The starting design is a nanobody set against a mostly helical surface of a DUF7674 family protein from Kitasatospora.

Target: MATPDWCRQILAISDLLSVDETLPGTLLASSLGDSFASHAHELTTLQCEQVLAVIENMLATGSEQDRAAAATGFLEALLDAWDRGFELRTVWSSFGPISRSYCLEWNEFSGIASPEWMHVKA

Starting nanobody: EVQLVESGGGLVQAGGSLRLSCAASGSSRRSLVARWYRQAPGKQRELVASISDGDTTEYVDSVKGRFTISRDNAENTLYLQMNSLKPEDTAVYYCWDFRALYDLPPYWGQGTQVTVSS

Here is the predicted structure of the unmutated complex.
């Protein structure tokens, strides 16, 4: 199972990040999102910005499969982690506009009120 | 704009079966990730089953072995086969669909009620 190039770009940002290479595309991306959420407090602001810039680029210009994996895999893993205590607010300034829009729509579907800090433009 | 309509819910005795359907209209793009969620009274909406790239499926532990998600790309329809139903499966069931990246957000329907009596 080949790890997508964009996932390898993220893994290169910090040795702390990992992925489950046994999983297919969307689930592999989810495992990477889980790893990011678990380690974000140990990353620099620049590293978090670099990770989320890769995600934003995949949402904007990636293949259909890369876009689905970035949105439904990676971003949703962060939202799930947020429900379990991940400090999403601390990295929110690093999210691009497409990434933010997806998370706001996800909250609407899930019945979660988006806090005011989620509505601030990047 | 994609519209999703769920059907196939109803009242059923514990141990029974139902098959839910979700018909999609308004787009020719294929579904990339499709899911069933459910919401019981007073609870948050929760994932039940997901089908994604390569028809990879995931299930919440409470339904594994009892529920089967599938889709028919030619008919633009998502299914949930629910067997060995339990009263705790009682909920409104929603289909959810992600099909195009520039066409965010994902789409969902208005839901279909499933009621499992003891």
């Amino acid at each position: 199972m080949a790890t997508p190039d964009w996932c390898r770009q993220i893994l290169a940002i910090s040795d702390l990040l990992s992925v489950d290479e046994t999983l297919p595309g969307t689930l592999l991306a989810s495992s990477l999102g889980d790893s990011f959420a678990s380690h974000a407090h140990e990353l620099t602001t620049l590293q978090c910005e670099q990770v989320l810039a890769v995600i934003e680029n995949m949402l904007a210009t990636g293949s259909e499969q890369d876009r689905a994996a970035a949105a439904t895999g990676f971003l949703e893993a962060l939202l799930d982690a947020w429900d379990r205590g991940f400090e999403l607010r601390t990295v929110w300034s690093s999210f691009g506009p497409i990434s933010r829009s997806y998370c706001l729509e996800w909250n609407e579907f899930s019945g979660i009120a988006s806090p005011e800090w989620m509505h601030v433009k990047a | 704009e994609v519209q999703l309509v769920e059907s196939g819910g109803g009242l059923v005795q514990a141990g029974g079966s139902l098959r839910l359907s979700c018909a999609a209209s308004g787009s020719s793009r294929r579904s990339l990730v499709a899911r069933w969620y459910r919401q019981a009274p007073g609870k948050q909406r929760e994932l039940v089953a997901s089908i994604s790239d390569g028809d990879t499926t995931e299930y919440v532990d409470s339904v594994k072995g009892r529920f089967t998600i599938s889709r028919d790309n030619a008919e633009n329809t998502l299914y949930l086969q629910m067997n060995s139903l339990k009263p705790e499966d009682t909920a409104v069931y929603y289909c959810w669909d992600f099909r195009a990246l520039y066409d965010l957000p994902p789409y969902w329907g208005q839901g279909t009620q499933v009621t499992v009596s003891s």

Numbering runs sequentially along each chain, without an antibody scheme. The binder's CDR1 rests on target Glu64, Ala68 and Thr72, and its Arg35 forms a salt bridge with target Glu76. CDR2 meets target Pro24, Thr26 and Leu27. In CDR3, Phe98 lies across the target helices, while Trp96 joins framework residues Tyr37, Arg45 and Trp108 around target Phe109.

All structures and outcomes here are computed predictions, with no laboratory measurement behind them. Each round changes the binder and compares the result with the incumbent, the best design so far.

## Round 1

Problem: What does Asp53→Ser + Phe98→Val + Leu101→Phe do? Asp53 hydrogen-bonds to target Thr26, Phe98 covers target Ala68, Ala71, Thr72 and Tyr102, and Leu101 grazes target Arg67.

Solution: The variant ranks far worse and has no reliable pose. Valine may be too short to replace the ring, though the three changes cannot be separated.

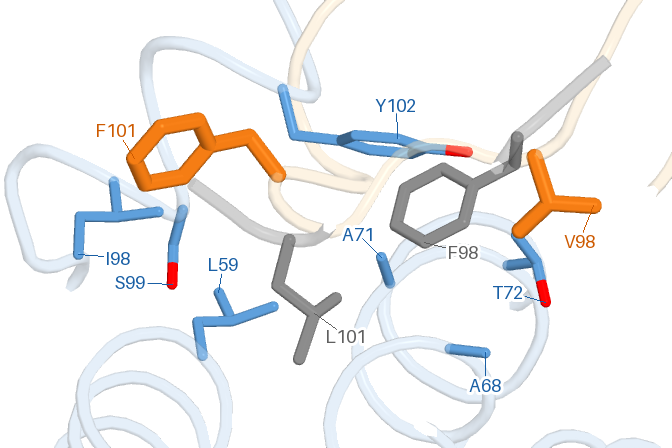
Phe98→Val and Leu101→Phe overlaid on the earlier pose near target Ala68, Thr72 and Tyr102, with old side chains gray, new ones orange and target residues blue. In every panel, a dashed line is a polar contact in that particular model; the text follows the consensus of the predictions, so the two can differ.

## Round 2

Problem: How does Ser52→Gly + Asp53→Asn + Phe98→Tyr fare? Ser52 brushes target Thr26 beside Asp53's hydrogen bond, and Phe98 spans target Ala68 to Tyr102.

Solution: Predicted affinity is much lower, and the placement is uncertain. Glycine could loosen CDR2, and tyrosine's hydroxyl may suit the largely nonpolar patch poorly.

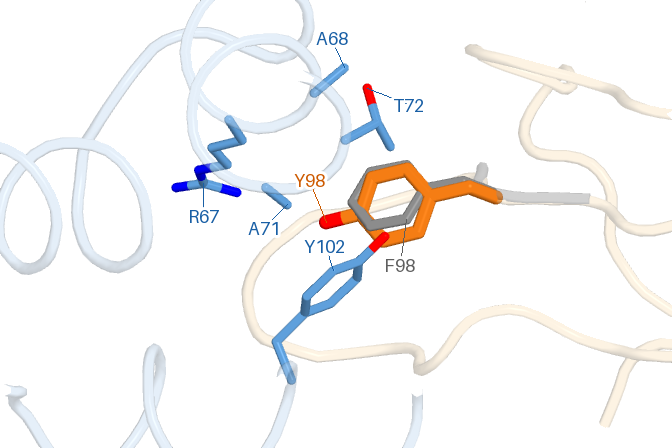
Phe98→Tyr overlaid on the earlier pose, with target Ala68, Ala71 and Tyr102.

## Round 3

Problem: What follows from Arg30→Thr + Tyr102→Asp + Pro105→Lys? Arg30 skims target Glu64 and Gln65, binder Tyr102 skims target Arg67, and Pro105 rests on target Glu105.

Solution: This design ranks far better and becomes the incumbent. Lys105 keeps the packing on target Glu105 and adds a salt bridge, while Thr30 and Asp102 make no lasting contact. The charge pair is the likeliest reason, although it is not tested alone.

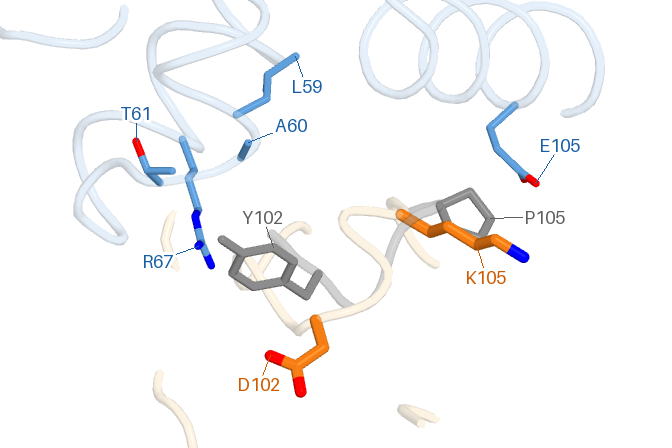
Pro105→Lys and Tyr102→Asp, with target Glu105 and Arg67.

## Round 4

Problem: What about Arg35→Asn + Trp96→Ile + Phe98→Trp + Pro106→Asp? Arg35 pairs with target Glu76, Trp96 touches target Thr72, Trp106 and Phe109, and both Phe98 and Pro106 meet target Tyr102.

Solution: A much weaker binder is expected, with no dependable pose. Asparagine cannot form the salt bridge and isoleucine offers less surface than tryptophan; either could matter.

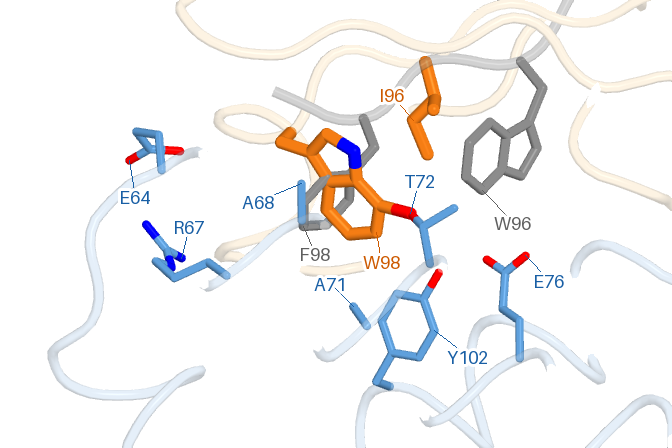
Phe98→Trp and Trp96→Ile, with target Thr72, Glu76 and Tyr102.

## Round 5

Problem: Where does Arg35→Tyr + Glu58→Leu + Lys105→Arg lead? Arg35 and Lys105 form salt bridges with target Glu76 and Glu105, and Glu58 leans on target Leu27.

Solution: It ranks far worse and cannot be placed with confidence. Arginine preserves the charge at 105, so suspicion falls more on the charge removed at 35.

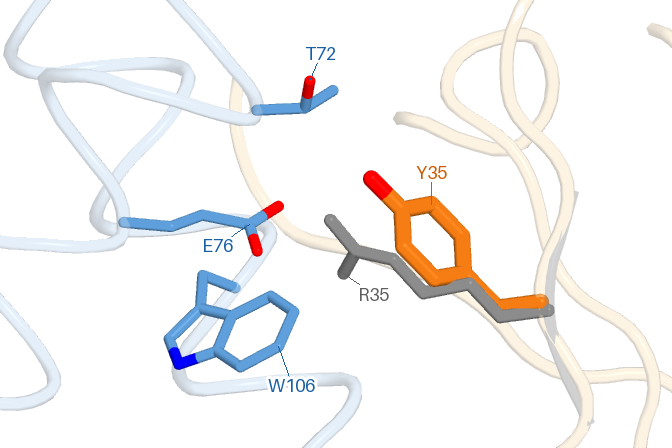
Arg35→Tyr overlaid on the earlier pose, with target Thr72, Glu76 and Trp106.

## Round 6

Problem: What is the effect of Glu58→Arg + Phe98→Ile + Ala100→Val? Glu58 contacts target Leu27, Phe98 covers target Ala68, Ala71, Thr72 and Tyr102, and Ala100 sits against target Glu64 and Arg67.

Solution: Predicted affinity is lower. Ile98 retains only target Ala68 and Thr72, while Arg58 and Val100 merely graze target Leu27 and Arg67. Binder Leu104 picks up target Tyr102, apparently too little to offset the thinner packing.

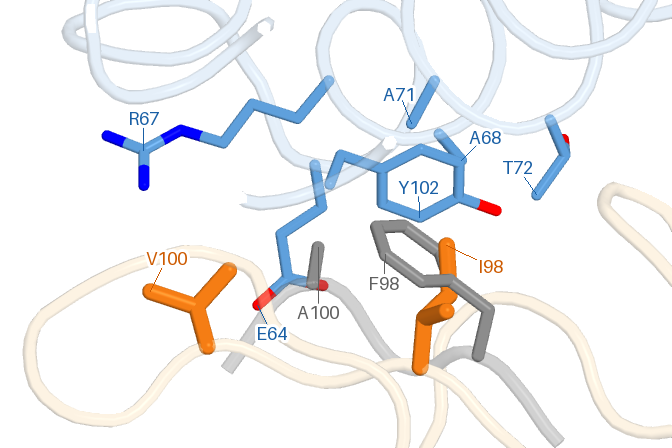
Phe98→Ile and Ala100→Val, with target Arg67, Ala68 and Thr72.

## Round 7

Problem: How does Leu101→Ser + Asp103→Thr + Leu104→Ile compare? Leu101 and Asp103 have no stable partner, and Leu104 lies on target Leu59 and Arg67.

Solution: It ranks better and takes over as incumbent. Ser101 makes a backbone hydrogen bond to target Arg67, Ile104 packs against target Arg67 and Ile98, and Thr103 stays free. Binder Pro106 and Trp108 gain target Glu105 and Glu108 respectively, suggesting a better seated CDR3.

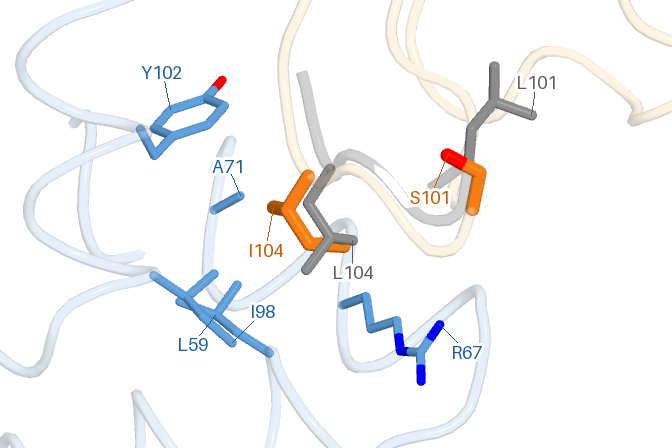
Leu104→Ile and Leu101→Ser, with target Leu59, Arg67 and Ile98.

## Round 8

Problem: What happens with Thr56→Met + Phe98→Tyr + Ser101→Glu? Thr56 touches target Pro24, Phe98 now includes target Arg67 in its patch, and Ser101 has its backbone bond to that arginine.

Solution: The variant is expected to bind more weakly. Met56 keeps target Pro24, but Tyr98 loses Arg67 and Glu101 only brushes it, despite the opposite charge. Binder Ala100 also leaves that arginine, and Asp53 stops packing on target Pro24 and Thr26. These scattered losses plausibly add up.

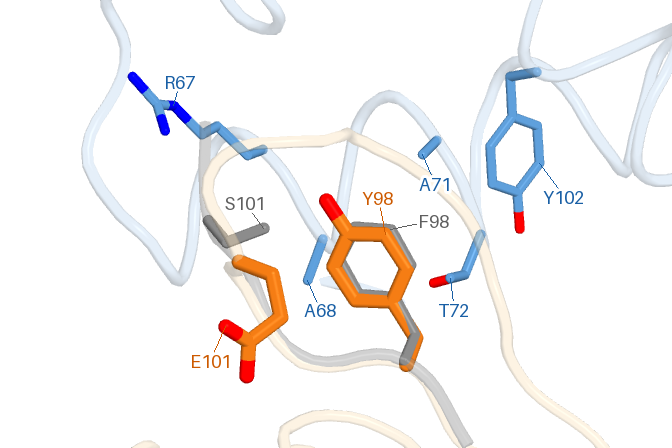
Phe98→Tyr and Ser101→Glu, with target Arg67, Ala68 and Tyr102.

## Round 9

Problem: What comes of Arg29→Ser + Asp53→Ser + Phe98→Leu + Pro106→Ile? Arg29 pairs with target Glu64, Asp53 grips target Pro24 through Thr26, Phe98 fills its broad patch, and Pro106 meets target Tyr102 and Glu105.

Solution: Predicted affinity is higher, making this the incumbent. Ile106 packs against target Tyr102, Glu105 and Trp106 and makes a backbone hydrogen bond to Glu105. Leu98 keeps only target Tyr102, Ser29 loses the salt bridge, and Ser53 just skims target Glu64 and Gln65.

Elsewhere, binder Thr56 and Glu58 stop packing on the target, Leu32 trades target Ala68 for Arg67, and Val33 and Arg35 gain target Ala68 and Thr72 respectively. The binder seems to settle toward the helices, perhaps helped by replacing proline, which lacks a backbone NH.

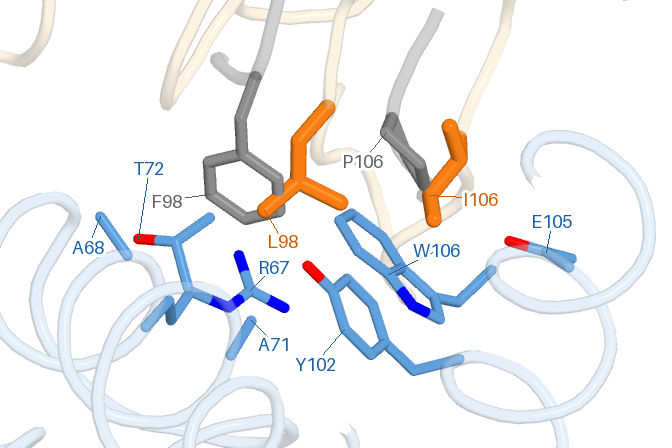
Phe98→Leu and Pro106→Ile, with target Tyr102, Glu105 and Trp106.

## Round 10

Problem: How does Leu98→Glu + Ser101→Arg + Ile104→Lys turn out? Leu98 contacts target Tyr102, Ser101 lightly touches target Arg67, and Ile104 nestles against target Leu59 and Ile98.

Solution: The design ranks far worse, with no trustworthy pose. Two hydrophobic contacts receive charges that would be costly to bury, and Arg101 may repel target Arg67.

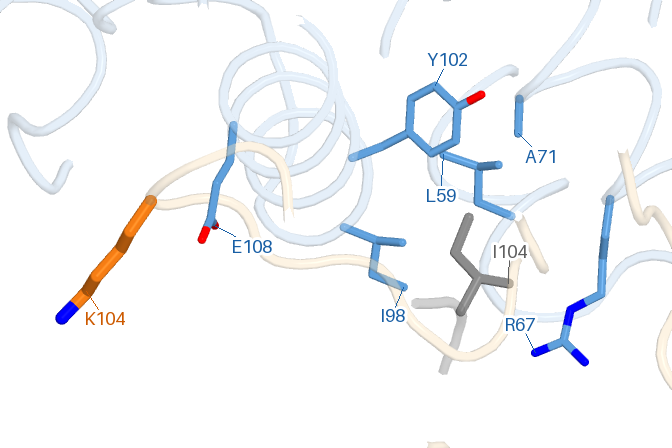
Ile104→Lys overlaid on the earlier pose, with target Leu59, Arg67 and Ile98.

## Round 11

Problem: What does Trp96→Val + Leu98→Val + Asp102→Glu + Ile106→Tyr bring? Trp96 spans target Thr72, Trp106 and Phe109, and Asp102 grazes target Arg67. Leu98 and Ile106 share target Tyr102, with Ile106 also on target Glu105 and Trp106.

Solution: Predicted affinity is far lower. Val96 holds only target Phe109, Val98 scarcely reaches the surface, and Glu102 has no steady partner. Tyr106 keeps the backbone bond but stops packing on target Glu105, and binder Ile104 shifts from target Ile98 to Tyr102. The two valines probably leave the core underfilled.

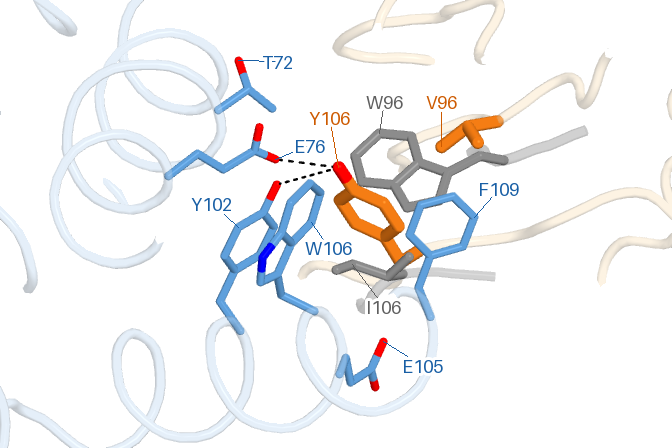
Ile106→Tyr and Trp96→Val, with target Tyr102, Trp106 and Phe109.

## Round 12

Problem: What results from Ser53→Ile + Asp102→Glu + Ile106→Met? Ser53 skims target Glu64 and Gln65, Asp102 skims target Arg67, and Ile106 lies on target Tyr102, Glu105 and Trp106.

Solution: It ranks about level, so the incumbent stays. Met106 reproduces isoleucine's contacts, backbone bond included, and Glu102 remains peripheral. Ile53 packs on target Glu64 and Gln65, possibly balancing contacts that binder Val33, Arg35 and Trp96 lose at target Ala68 and Thr72.

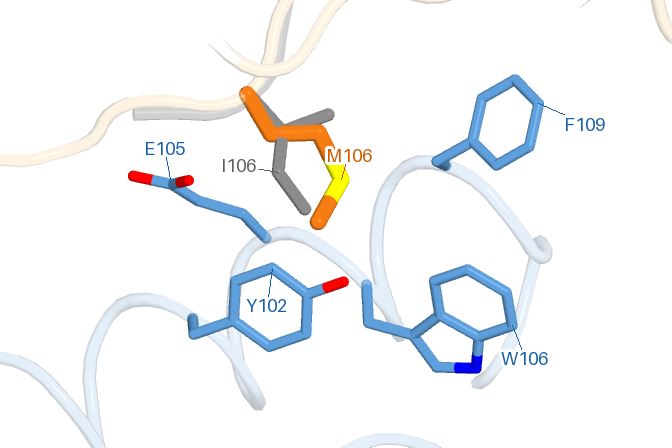
Ile106→Met, with target Tyr102, Glu105 and Trp106.

## Round 13

Problem: And Leu32→Asn + Leu98→Lys + Ile106→Pro? Leu32 rests on target Glu64 and Arg67, while Leu98 and Ile106 meet target Tyr102, and Ile106 bonds to target Glu105.

Solution: Much weaker binding is predicted, and the pose is unresolved. Proline has served at 106 before, so the polar replacements for both leucines may matter more.

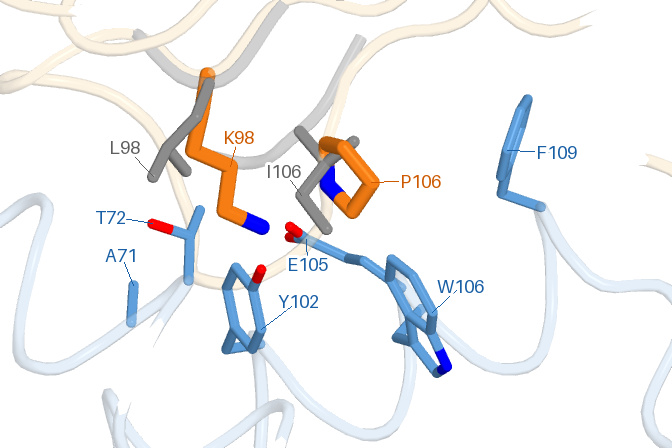
Ile106→Pro and Leu98→Lys overlaid on the earlier pose, with target Tyr102, Glu105 and Trp106.

## Round 14

Problem: How does Arg35→Thr + Asp102→Ile + Ile106→Thr perform? Arg35 touches target Thr72 and pairs with Glu76, Asp102 brushes target Arg67, and Ile106 covers target Tyr102, Glu105 and Trp106.

Solution: It ranks far below the incumbent, without a settled pose. Threonine lacks arginine's reach and charge at 35, and likely covers the aromatic rings less well at 106.

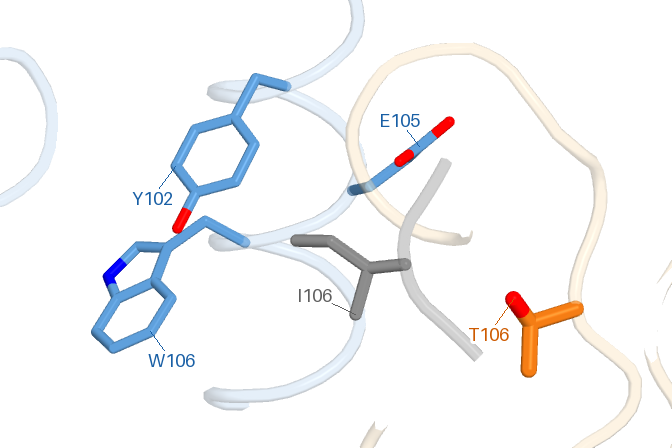
Ile106→Thr overlaid on the earlier pose, with target Tyr102, Glu105 and Trp106.

## Round 15

Problem: What about Leu32→Phe + Val33→Met + Ile106→Arg? Leu32 contacts target Glu64 and Arg67, Val33 contacts target Ala68 and Thr72, and Ile106 sits by target Tyr102, Glu105 and Trp106.

Solution: Predicted affinity drops sharply, and no convincing pose emerges. Larger CDR1 residues may crowd the helix, and arginine brings charge to a partly aromatic site.

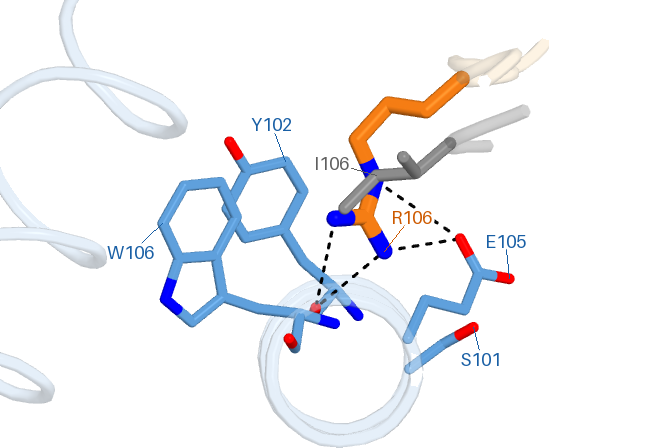
Ile106→Arg, with target Tyr102, Glu105 and Trp106.

## Round 16

Problem: Where does Thr30→Asn + Arg35→Tyr + Leu98→Ile + Ala100→Asn land? Thr30 and Ala100 graze target Glu64 and Arg67 respectively, Arg35 holds target Thr72 and Glu76, and Leu98 meets target Tyr102.

Solution: The variant ranks far worse and its placement is unreliable. Every replacement of Arg35 so far has ended this way, implicating its salt bridge, though other changes always accompany it.

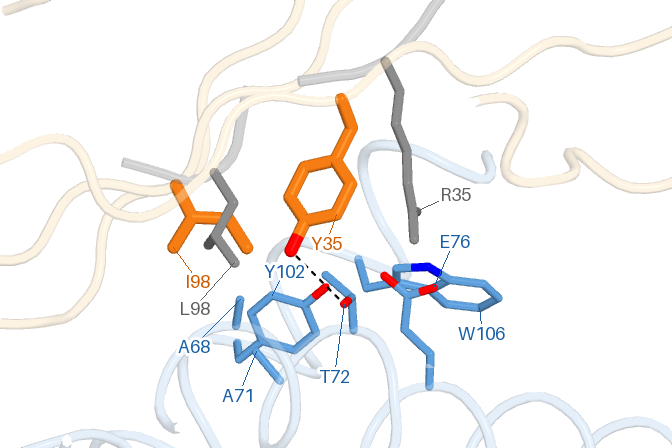
Arg35→Tyr and Leu98→Ile, with target Thr72, Glu76 and Tyr102.

## Round 17

Problem: What does Leu32→Met + Val33→Leu + Leu98→Ile do? Leu32 lies on target Glu64 and Arg67, Val33 on target Ala68 and Thr72, and Leu98 on target Tyr102.

Solution: A weaker binder is expected. Met32 keeps both partners, but Leu33 loses target Thr72, and binder Ile98 exchanges target Tyr102 for Ala68. All three remain hydrophobic, so shape is the probable issue.

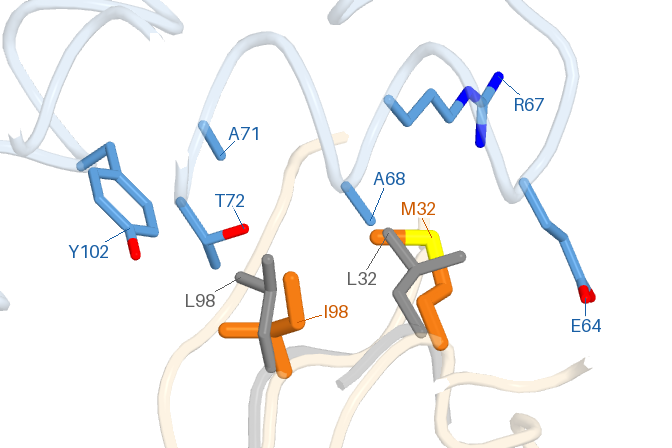
Leu32→Met and Leu98→Ile, with target Arg67, Ala68 and Tyr102.

## Round 18

Problem: How does Leu32→Ile + Glu58→Asp + Ser101→Leu fare? Leu32 packs against target Glu64 and Arg67, while Glu58 and Ser101 only skim target Leu27 and Arg67 respectively.

Solution: It ranks much worse, with no credible pose. The contacts do not explain so large a fall from such mild changes.

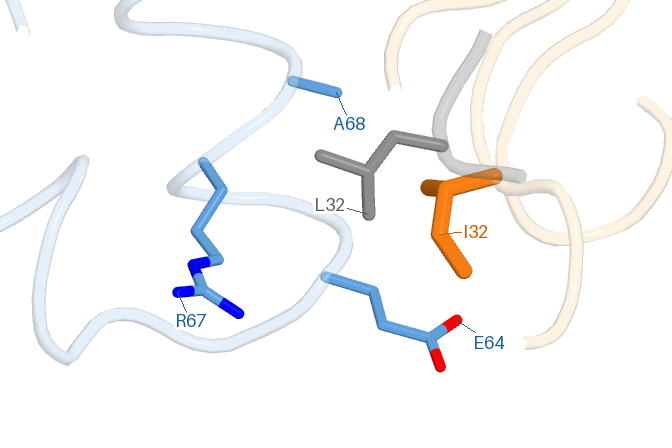
Leu32→Ile overlaid on the earlier pose, with target Glu64, Arg67 and Ala68.

## Round 19

Problem: What follows from Val33→Asn + Leu98→Asp + Asp102→Ala + Lys105→His? Val33 sits on target Ala68 and Thr72, Leu98 on target Tyr102, Asp102 grazes target Arg67, and Lys105 pairs with target Glu105.

Solution: Predicted affinity is far lower, and the pose is uncertain. Two nonpolar contacts turn polar, and histidine, usually uncharged, is unlikely to sustain the salt bridge.

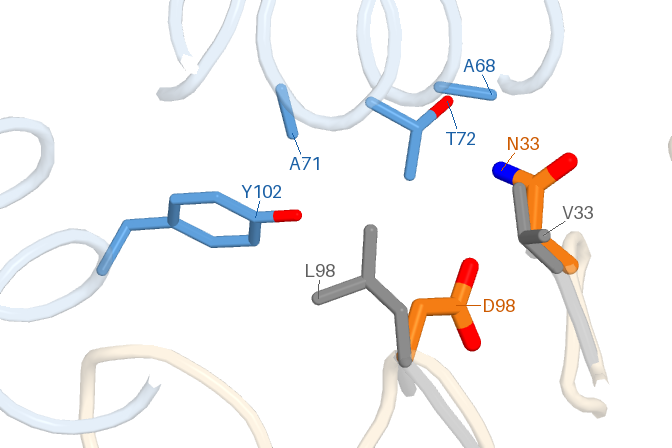
Val33→Asn and Leu98→Asp overlaid on the earlier pose, with target Ala68, Thr72 and Tyr102.

## The overall best design

The round 9 design carries the changes from rounds 3, 7 and 9. It ranks far better than the start and has a confidently predicted interface.

Final nanobody: EVQLVESGGGLVQAGGSLRLSCAASGSSSTSLVARWYRQAPGKQRELVASISSGDTTEYVDSVKGRFTISRDNAENTLYLQMNSLKPEDTAVYYCWDLRASDTIKIYWGQGTQVTVSS

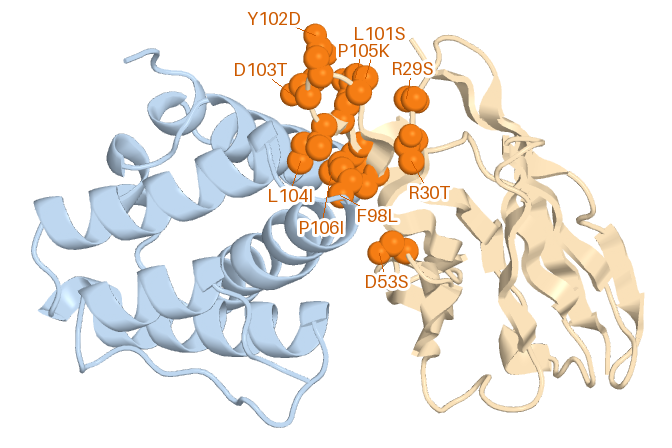
The whole final complex, with the target pale blue, the binder pale orange and side chains that differ from the start as orange spheres.

## What this target wants

Because changes always come in groups, these preferences are inferences. The predictions favor two positive charges on the binder: Arg35 facing target Glu76, and Lys105 facing target Glu105.

They also favor well fitted hydrophobic side chains. Binder Trp96 covers target Trp106 and Phe109, with Tyr37, Arg45 and Trp108 around Phe109. Binder Leu98 meets target Tyr102, and Ile104 meets target Leu59 and Ile98. At binder position 106, isoleucine or methionine combines packing with a backbone hydrogen bond. Leu32 and Val33 suit the target helix from Glu64 to Thr72, while CDR2's contacts with target Pro24 through Leu27 appear dispensable.

The predictions disfavor replacing binder Arg35, shrinking Trp96, enlarging Val33, or putting polar or charged residues at 32, 33, 98, 104 or 106. Even among hydrophobic residues shape seems to matter, since every design with valine or isoleucine at binder position 98 ranks worse than its incumbent.